The target is the exodeoxyribonuclease 7 small subunit from Xanthomonas axonopodis pv. citri.

Target sequence: MAKKSLNETSPVARFEQSLEELEQLVQKMEVGDLSLEQSLTAYERGIGLYRDCQQALEQAELRVRLLTDPARPELAEAFEPPSLDG

Starting binder sequence: SIRAIIKAIDSFRKDFKGIAKEMKEIAKLIDDEAKDDLEKIIKLILKGIDIFERWIKALERQL

Predicted starting complex, target first:
């Protein structure tokens, strides 16, 4: 049975690929092959990874709501995205 | 500036730790195929934390 979860959008695969690319950039920095351009690219990768993590957490929160009793909204509220109220 | 970049990466590292802790609690509540996907994501987040720490150290050597 094919699951209609992360596999269709492949968010896990995109996260893993972005992480591997970041790791390669960091390895170059560690061996002294550092450039300003590579540092800027690594920073952009880090921002992308942060957004992917937030998205993955949001999808995990949705799955908890779908799998657990809907009469327990405090679980769903605990994992809601940040509200507009700071 | 390199100092500003280090601070930003350190912020990412701390956020990843929090996200990993929340996902671990969520994974305990799930007992179907989605649990495996969450556990894979958690491992990748932990690997990301290690990469951020190494990245910070590499940048500090440039100071």
């Amino acid at each position: 049975m094919a699951k209609k979860s992360l596999n269709e959008t492949s968010p896990v695969a995109r996260f893993e690929q972005s992480l591997e690319e970041l790791e390669q950039l960091v390895q170059k920095m560690e061996v002294g092959d550092l450039s300003l351009e590579q540092s800027l690219t690594a920073y952009e990768r880090g921002i992308g990874l942060y957004r992917d993590c937030q998205q993955a957490l949001e999808q995990a929160e949705l799955r908890v709501r779908l799998l657990t009793d809907p009469a327990r909204p405090e679980l769903a509220e605990a994992f809601e995205p940040p509200s507009l109220d700071g | 500036s390199i100092r500003a970049i280090i601070k930003a990466i350190d912020s990412f590292r701390k956020d990843f730790k929090g996200i990993a802790k929340e996902m671990k609690e969520i994974a305990k509540l799930i007992d179907d195929e989605a649990k495996d996907d969450l556990e894979k994501i958690i491992k990748l987040i932990l690997k990301g934390i290690d990469i951020f720490e190494r990245w910070i150290k590499a940048l500090e050597r440039q100071l």

All structures and effects on binding described here are computed predictions, with no experimental test behind them.

D32Q+I45Y is expected to make little difference to binding. On the binder's second helix, Y45 keeps isoleucine's packing against target F15 and C53 and adds a hydrogen bond to the C53 backbone, without evident benefit. Binder loop residue D32 only grazes target R63 and L67, and glutamine finds no lasting partner. The starting design remains the incumbent.

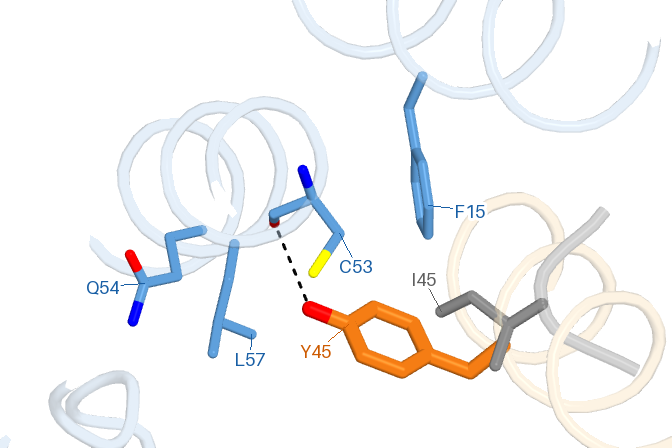
I45Y beside target F15, C53, Q54 and L57, with the old side chain in gray, the new one in orange and target residues in blue. Each close-up shows one of several predicted models, with close polar atoms joined by dashes; the discussion ignores those that don't recur across predictions.

E33Q+I45M is also predicted to be neutral and is set aside. Methionine lies against target F15 and C53 just as isoleucine does, suggesting that this patch accepts hydrophobic side chains of different shapes. Binder position 33 has no stable contact before or after.

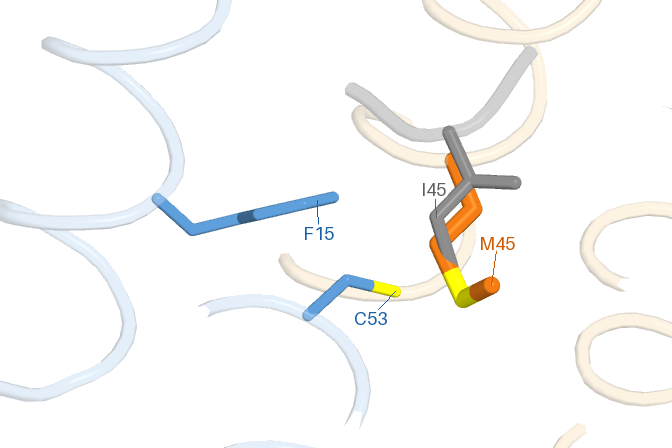
I45M with target F15 and C53.

L44K+W55E is expected to hurt badly. In the incumbent, binder L44 rests on target F15, E16 and L19, while binder W55 sits among target L22, V26, M29, A42 and Y43. The variant cannot be placed reliably on the target. Putting charges into these largely hydrophobic sites is the likely cause, although the damage cannot be assigned to either mutation alone.

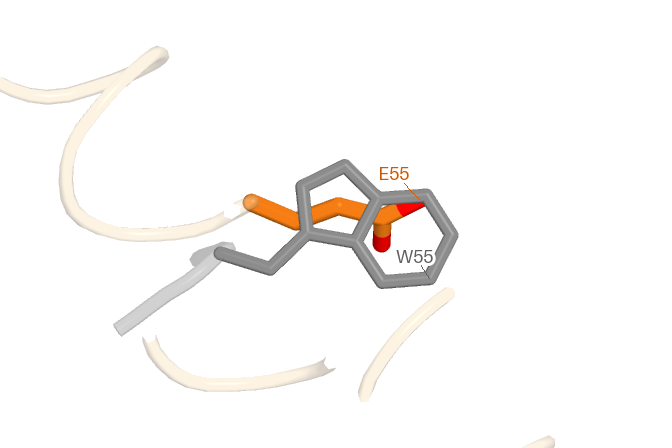
W55E, with the old binder overlaid on the new pose and no target residue near enough to draw.

M23Y+K47R is expected to help slightly and becomes the incumbent. On the binder's first helix, methionine touches target A56 and L57, whereas tyrosine lies against L57 and E61. On the second helix, arginine preserves lysine's salt bridge to target E23. A ring with a polar tip may suit the boundary between a leucine and a glutamate, but the mutations arrive together and neither can claim the gain.

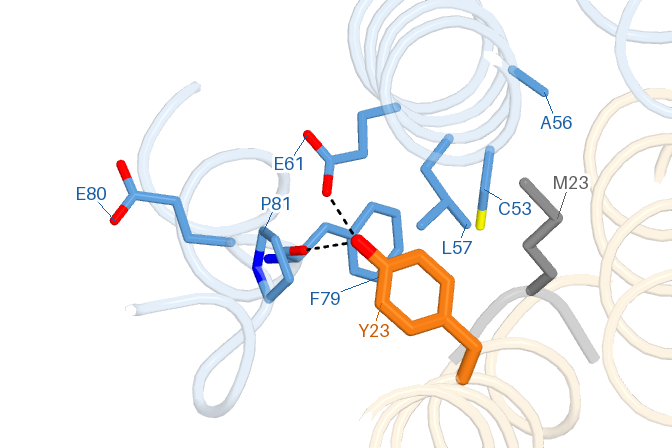
M23Y among target residues including A56, L57, E61 and F79.

With D37Q+W55F, predicted binding stays about level, and the incumbent stands. Binder D37 forms a salt bridge with target R63, which glutamine only brushes. The pose shifts, and binder F55 keeps target L22, V26, M29 and G46 while exchanging A42 and Y43 for I47. A smaller aromatic ring appears able to serve this hydrophobic site.

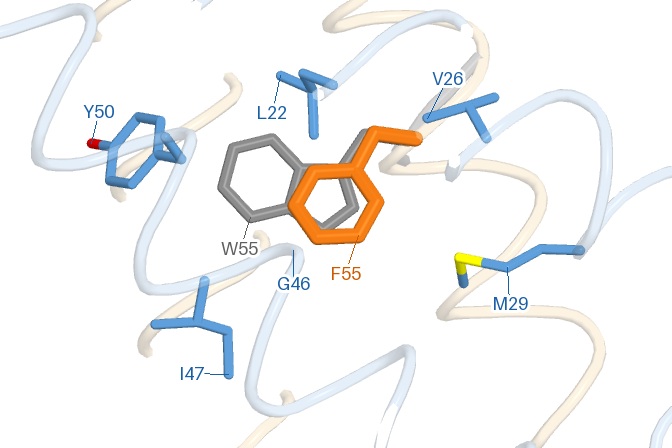
W55F near target L22, V26, M29, G46, I47 and Y50, with the old binder overlaid on the new pose.

D37E+R54K is expected neither to help nor to hurt, so it is not kept. Here binder E37 loses the salt bridge to target R63 and merely skims L67. Binder K54 still leans on target E30 but lacks arginine's salt bridges to E23 and E30. New contacts elsewhere, including a salt bridge from binder R47 to target E20, may compensate.

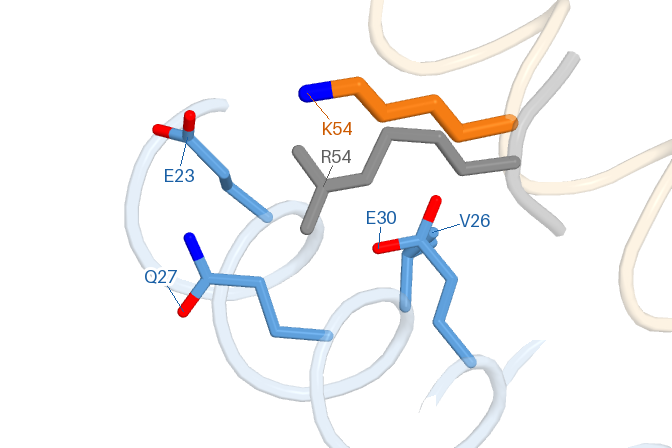
R54K alongside target E23, V26, Q27 and E30.

I51H is expected to hurt. The binder's isoleucine fits against target L19, L22 and E23, and histidine loses L19. The neighboring binder residues R47 and R54 also lose their salt bridges to target E23. A flat, polar ring probably suits the leucine surface less well and may unsettle the charge pairs beside it.

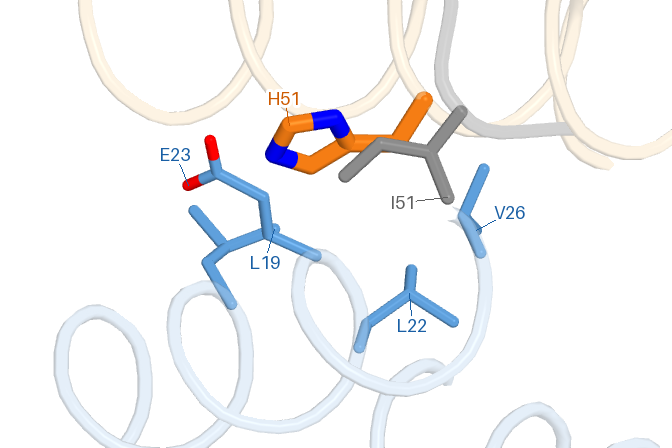
I51H with target L19, L22, E23 and V26.

K17Q leaves expected binding essentially unchanged and is not carried forward. Neither lysine nor glutamine at this first-helix position makes sustained contact with the target, which is consistent with the charge mattering little.

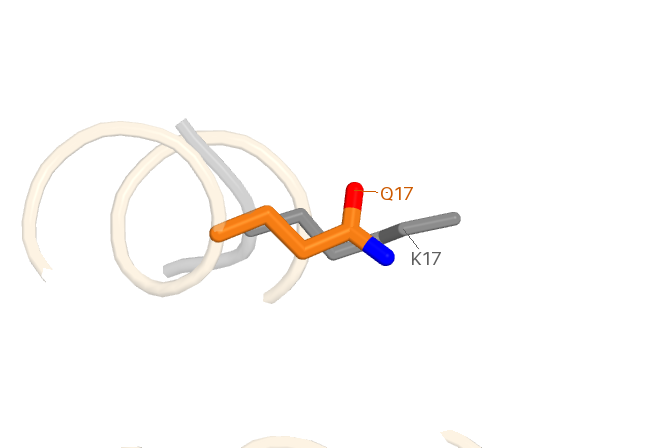
K17Q, with no target residue close enough to show.

D37E+I45V is expected to help a little, making it the new incumbent. This time binder E37 retains aspartate's packing and salt bridge with target R63. Binder I45 had been touching target F15 and L57, and the shorter valine keeps only F15. These contacts do not explain the gain, and because D37E also appears in a neutral variant, it cannot be credited on its own.

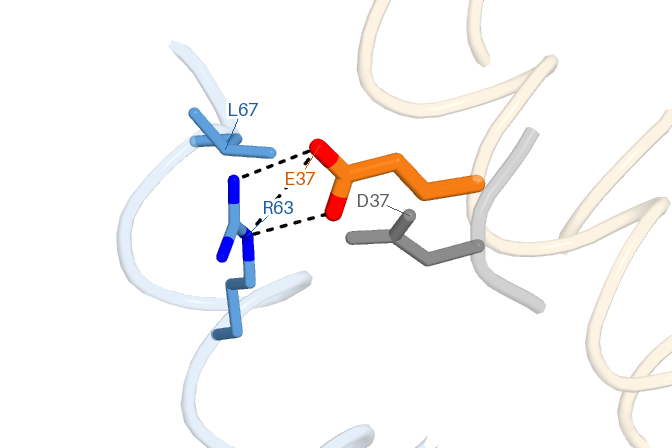
D37E next to target R63 and L67.

For Y23H, no appreciable change in binding is predicted, and tyrosine stays. In the incumbent, binder Y23 hydrogen bonds to target E61. Histidine makes that bond too and packs against target L57, so either polar ring seems adequate here.

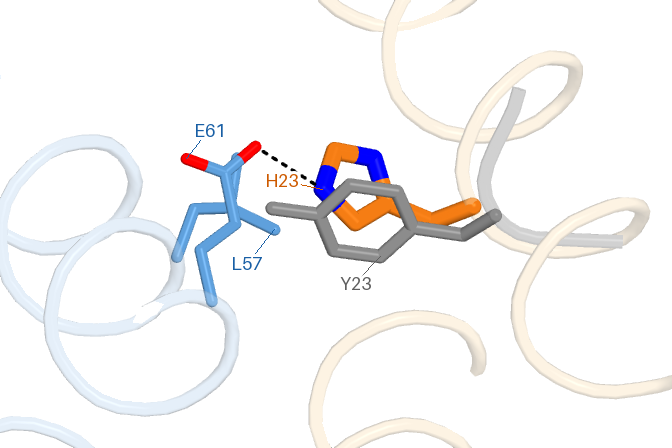
Y23H with target L57 and E61.

A58M is expected to bind about as well as the incumbent, which is retained. Near the end of the binder's second helix, alanine sits against target M29 and E30, but the longer methionine touches only E30. Elsewhere, binder I51 loses target L19 while binder I9 gains target Y43. The added bulk brings no apparent advantage.

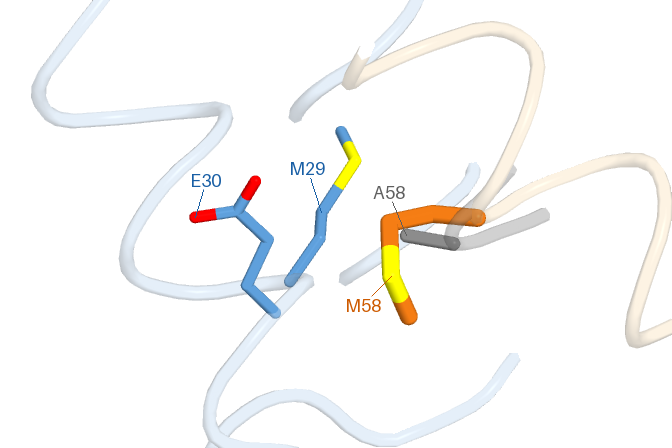
A58M beside target M29 and E30.

K40L has little predicted effect and is not adopted. Both side chains pack against target V12 from the binder's second helix. The hydrocarbon stem of lysine may already supply what leucine offers.

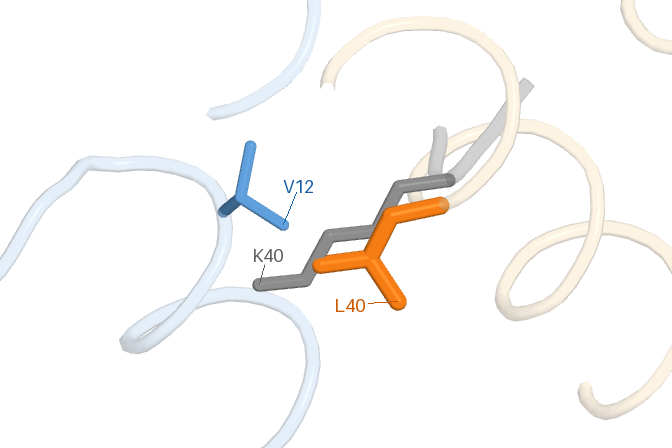
K40L and target V12.

F16V+L44W is expected to hurt severely, and no dependable bound arrangement emerges. In the incumbent, binder F16 contacts target F15 and Y50, and binder L44 contacts target F15, E16 and L19, so both helices meet at target F15. Valine may leave a hollow there, and tryptophan may overcrowd the site. Either or both could be responsible.

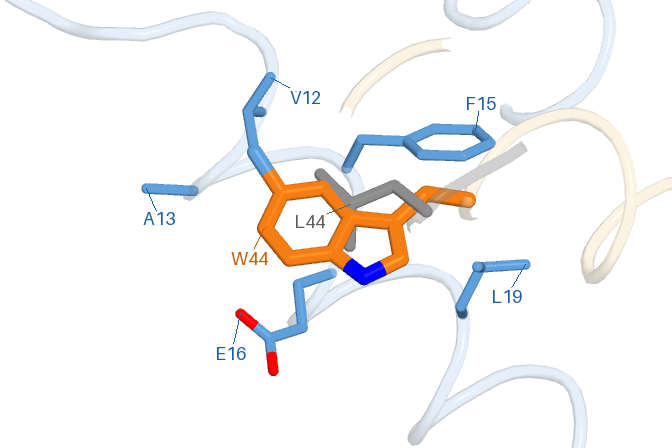
L44W near target V12, A13, F15, E16 and L19.

D15I+E37Q comes out roughly even in predicted binding, leaving the incumbent in place. Binder position 15, on the first helix, trades a hydrogen bond to target Y50 for packing against it. Binder Q37 stays against target R63 without the salt bridge. Neither polar interaction looks essential, though new contacts near the target's C-terminus, such as binder I19 with target P82, could mask a cost.

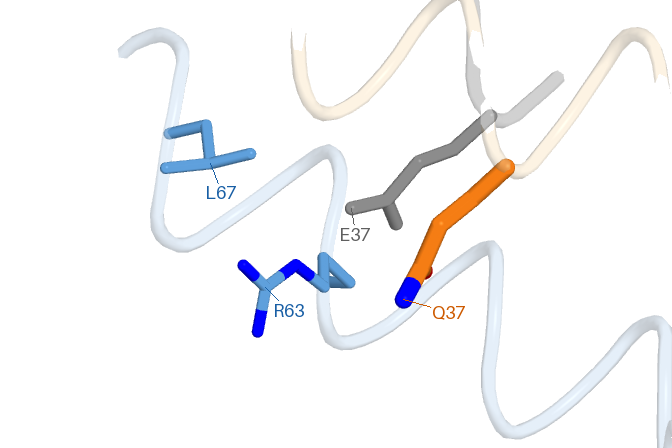
E37Q with target R63 and L67.

D15V+A58H is expected to hurt. Binder V15 replaces the hydrogen bond to target Y50 with packing, much as isoleucine does. Binder H58 touches target M29 and hydrogen bonds to its backbone but gives up E30. Nearby, binder R54 stops packing against target E30, and binder W55 loses target G46. Histidine may disturb this end of the helix, but its effect is not separated from valine's.

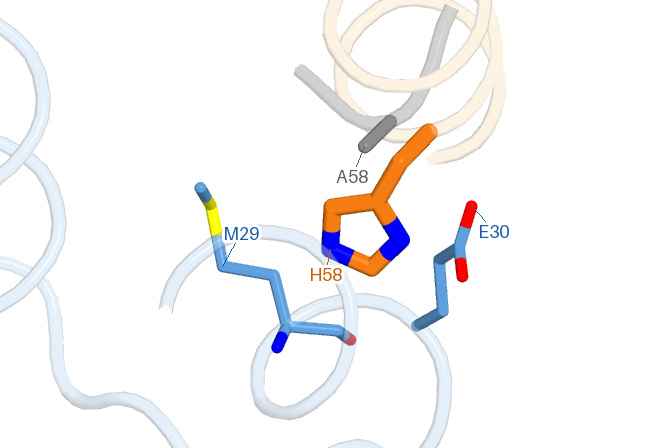
A58H beside target M29 and E30.

I5Q is expected to help greatly and takes over as the incumbent. Near the start of the binder's first helix, glutamine packs against target Y43, as isoleucine does. The differences lie elsewhere: binder I9, F16 and Y23 gain contacts with target Y43, L57 and F79, respectively, while binder D15 loses its hydrogen bond to target Y50. The helix may settle more favorably, but the contact at position 5 does not itself explain so large an effect.

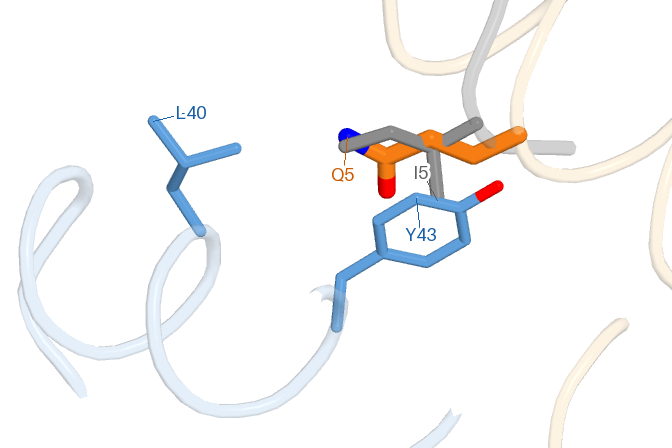
I5Q with target L40 and Y43.

The best design overall carries I5Q+M23Y+D37E+I45V+K47R. Its interface is modeled with confidence, and it is predicted to bind far better than the starting design.

Final binder sequence: SIRAQIKAIDSFRKDFKGIAKEYKEIAKLIDDEAKDELEKIIKLVLRGIDIFERWIKALERQL

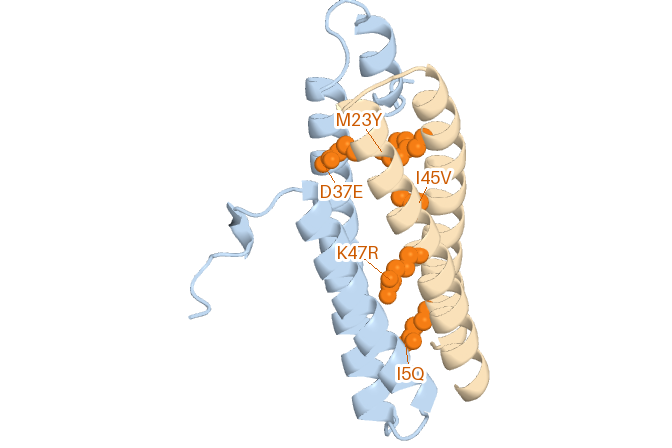
The whole final complex, with the target in pale blue, the binder in pale orange and the side chains that differ from the start as orange spheres.

The predictions favor a binder whose two helices present a continuous hydrophobic face with polar edges. On the second helix, that means leucine at 44 against target F15 and L19, isoleucine at 51 against target L19 and L22, and an aromatic residue at 55 against target L22, V26 and M29. Binder position 45 accepts several hydrophobic shapes, with valine sufficient, and alanine is enough at 58. On the first helix, the favored design places F12 and F16 around target Y50, a hydrogen-bonding ring at 23 by target E61, and glutamine at 5 by target Y43, the only mutation expected to help when made alone.

Along the edges, binder R47 and R54 pair with the target's acidic E23 and E30 patch, and binder E37 with target R63, although some of these salt bridges can be lost at little predicted cost. The predictions argue against histidine at binder position 51, charges at 44 and 55 together, a smaller residue at 16 combined with a bulkier one at 44, and valine at 15 combined with histidine at 58.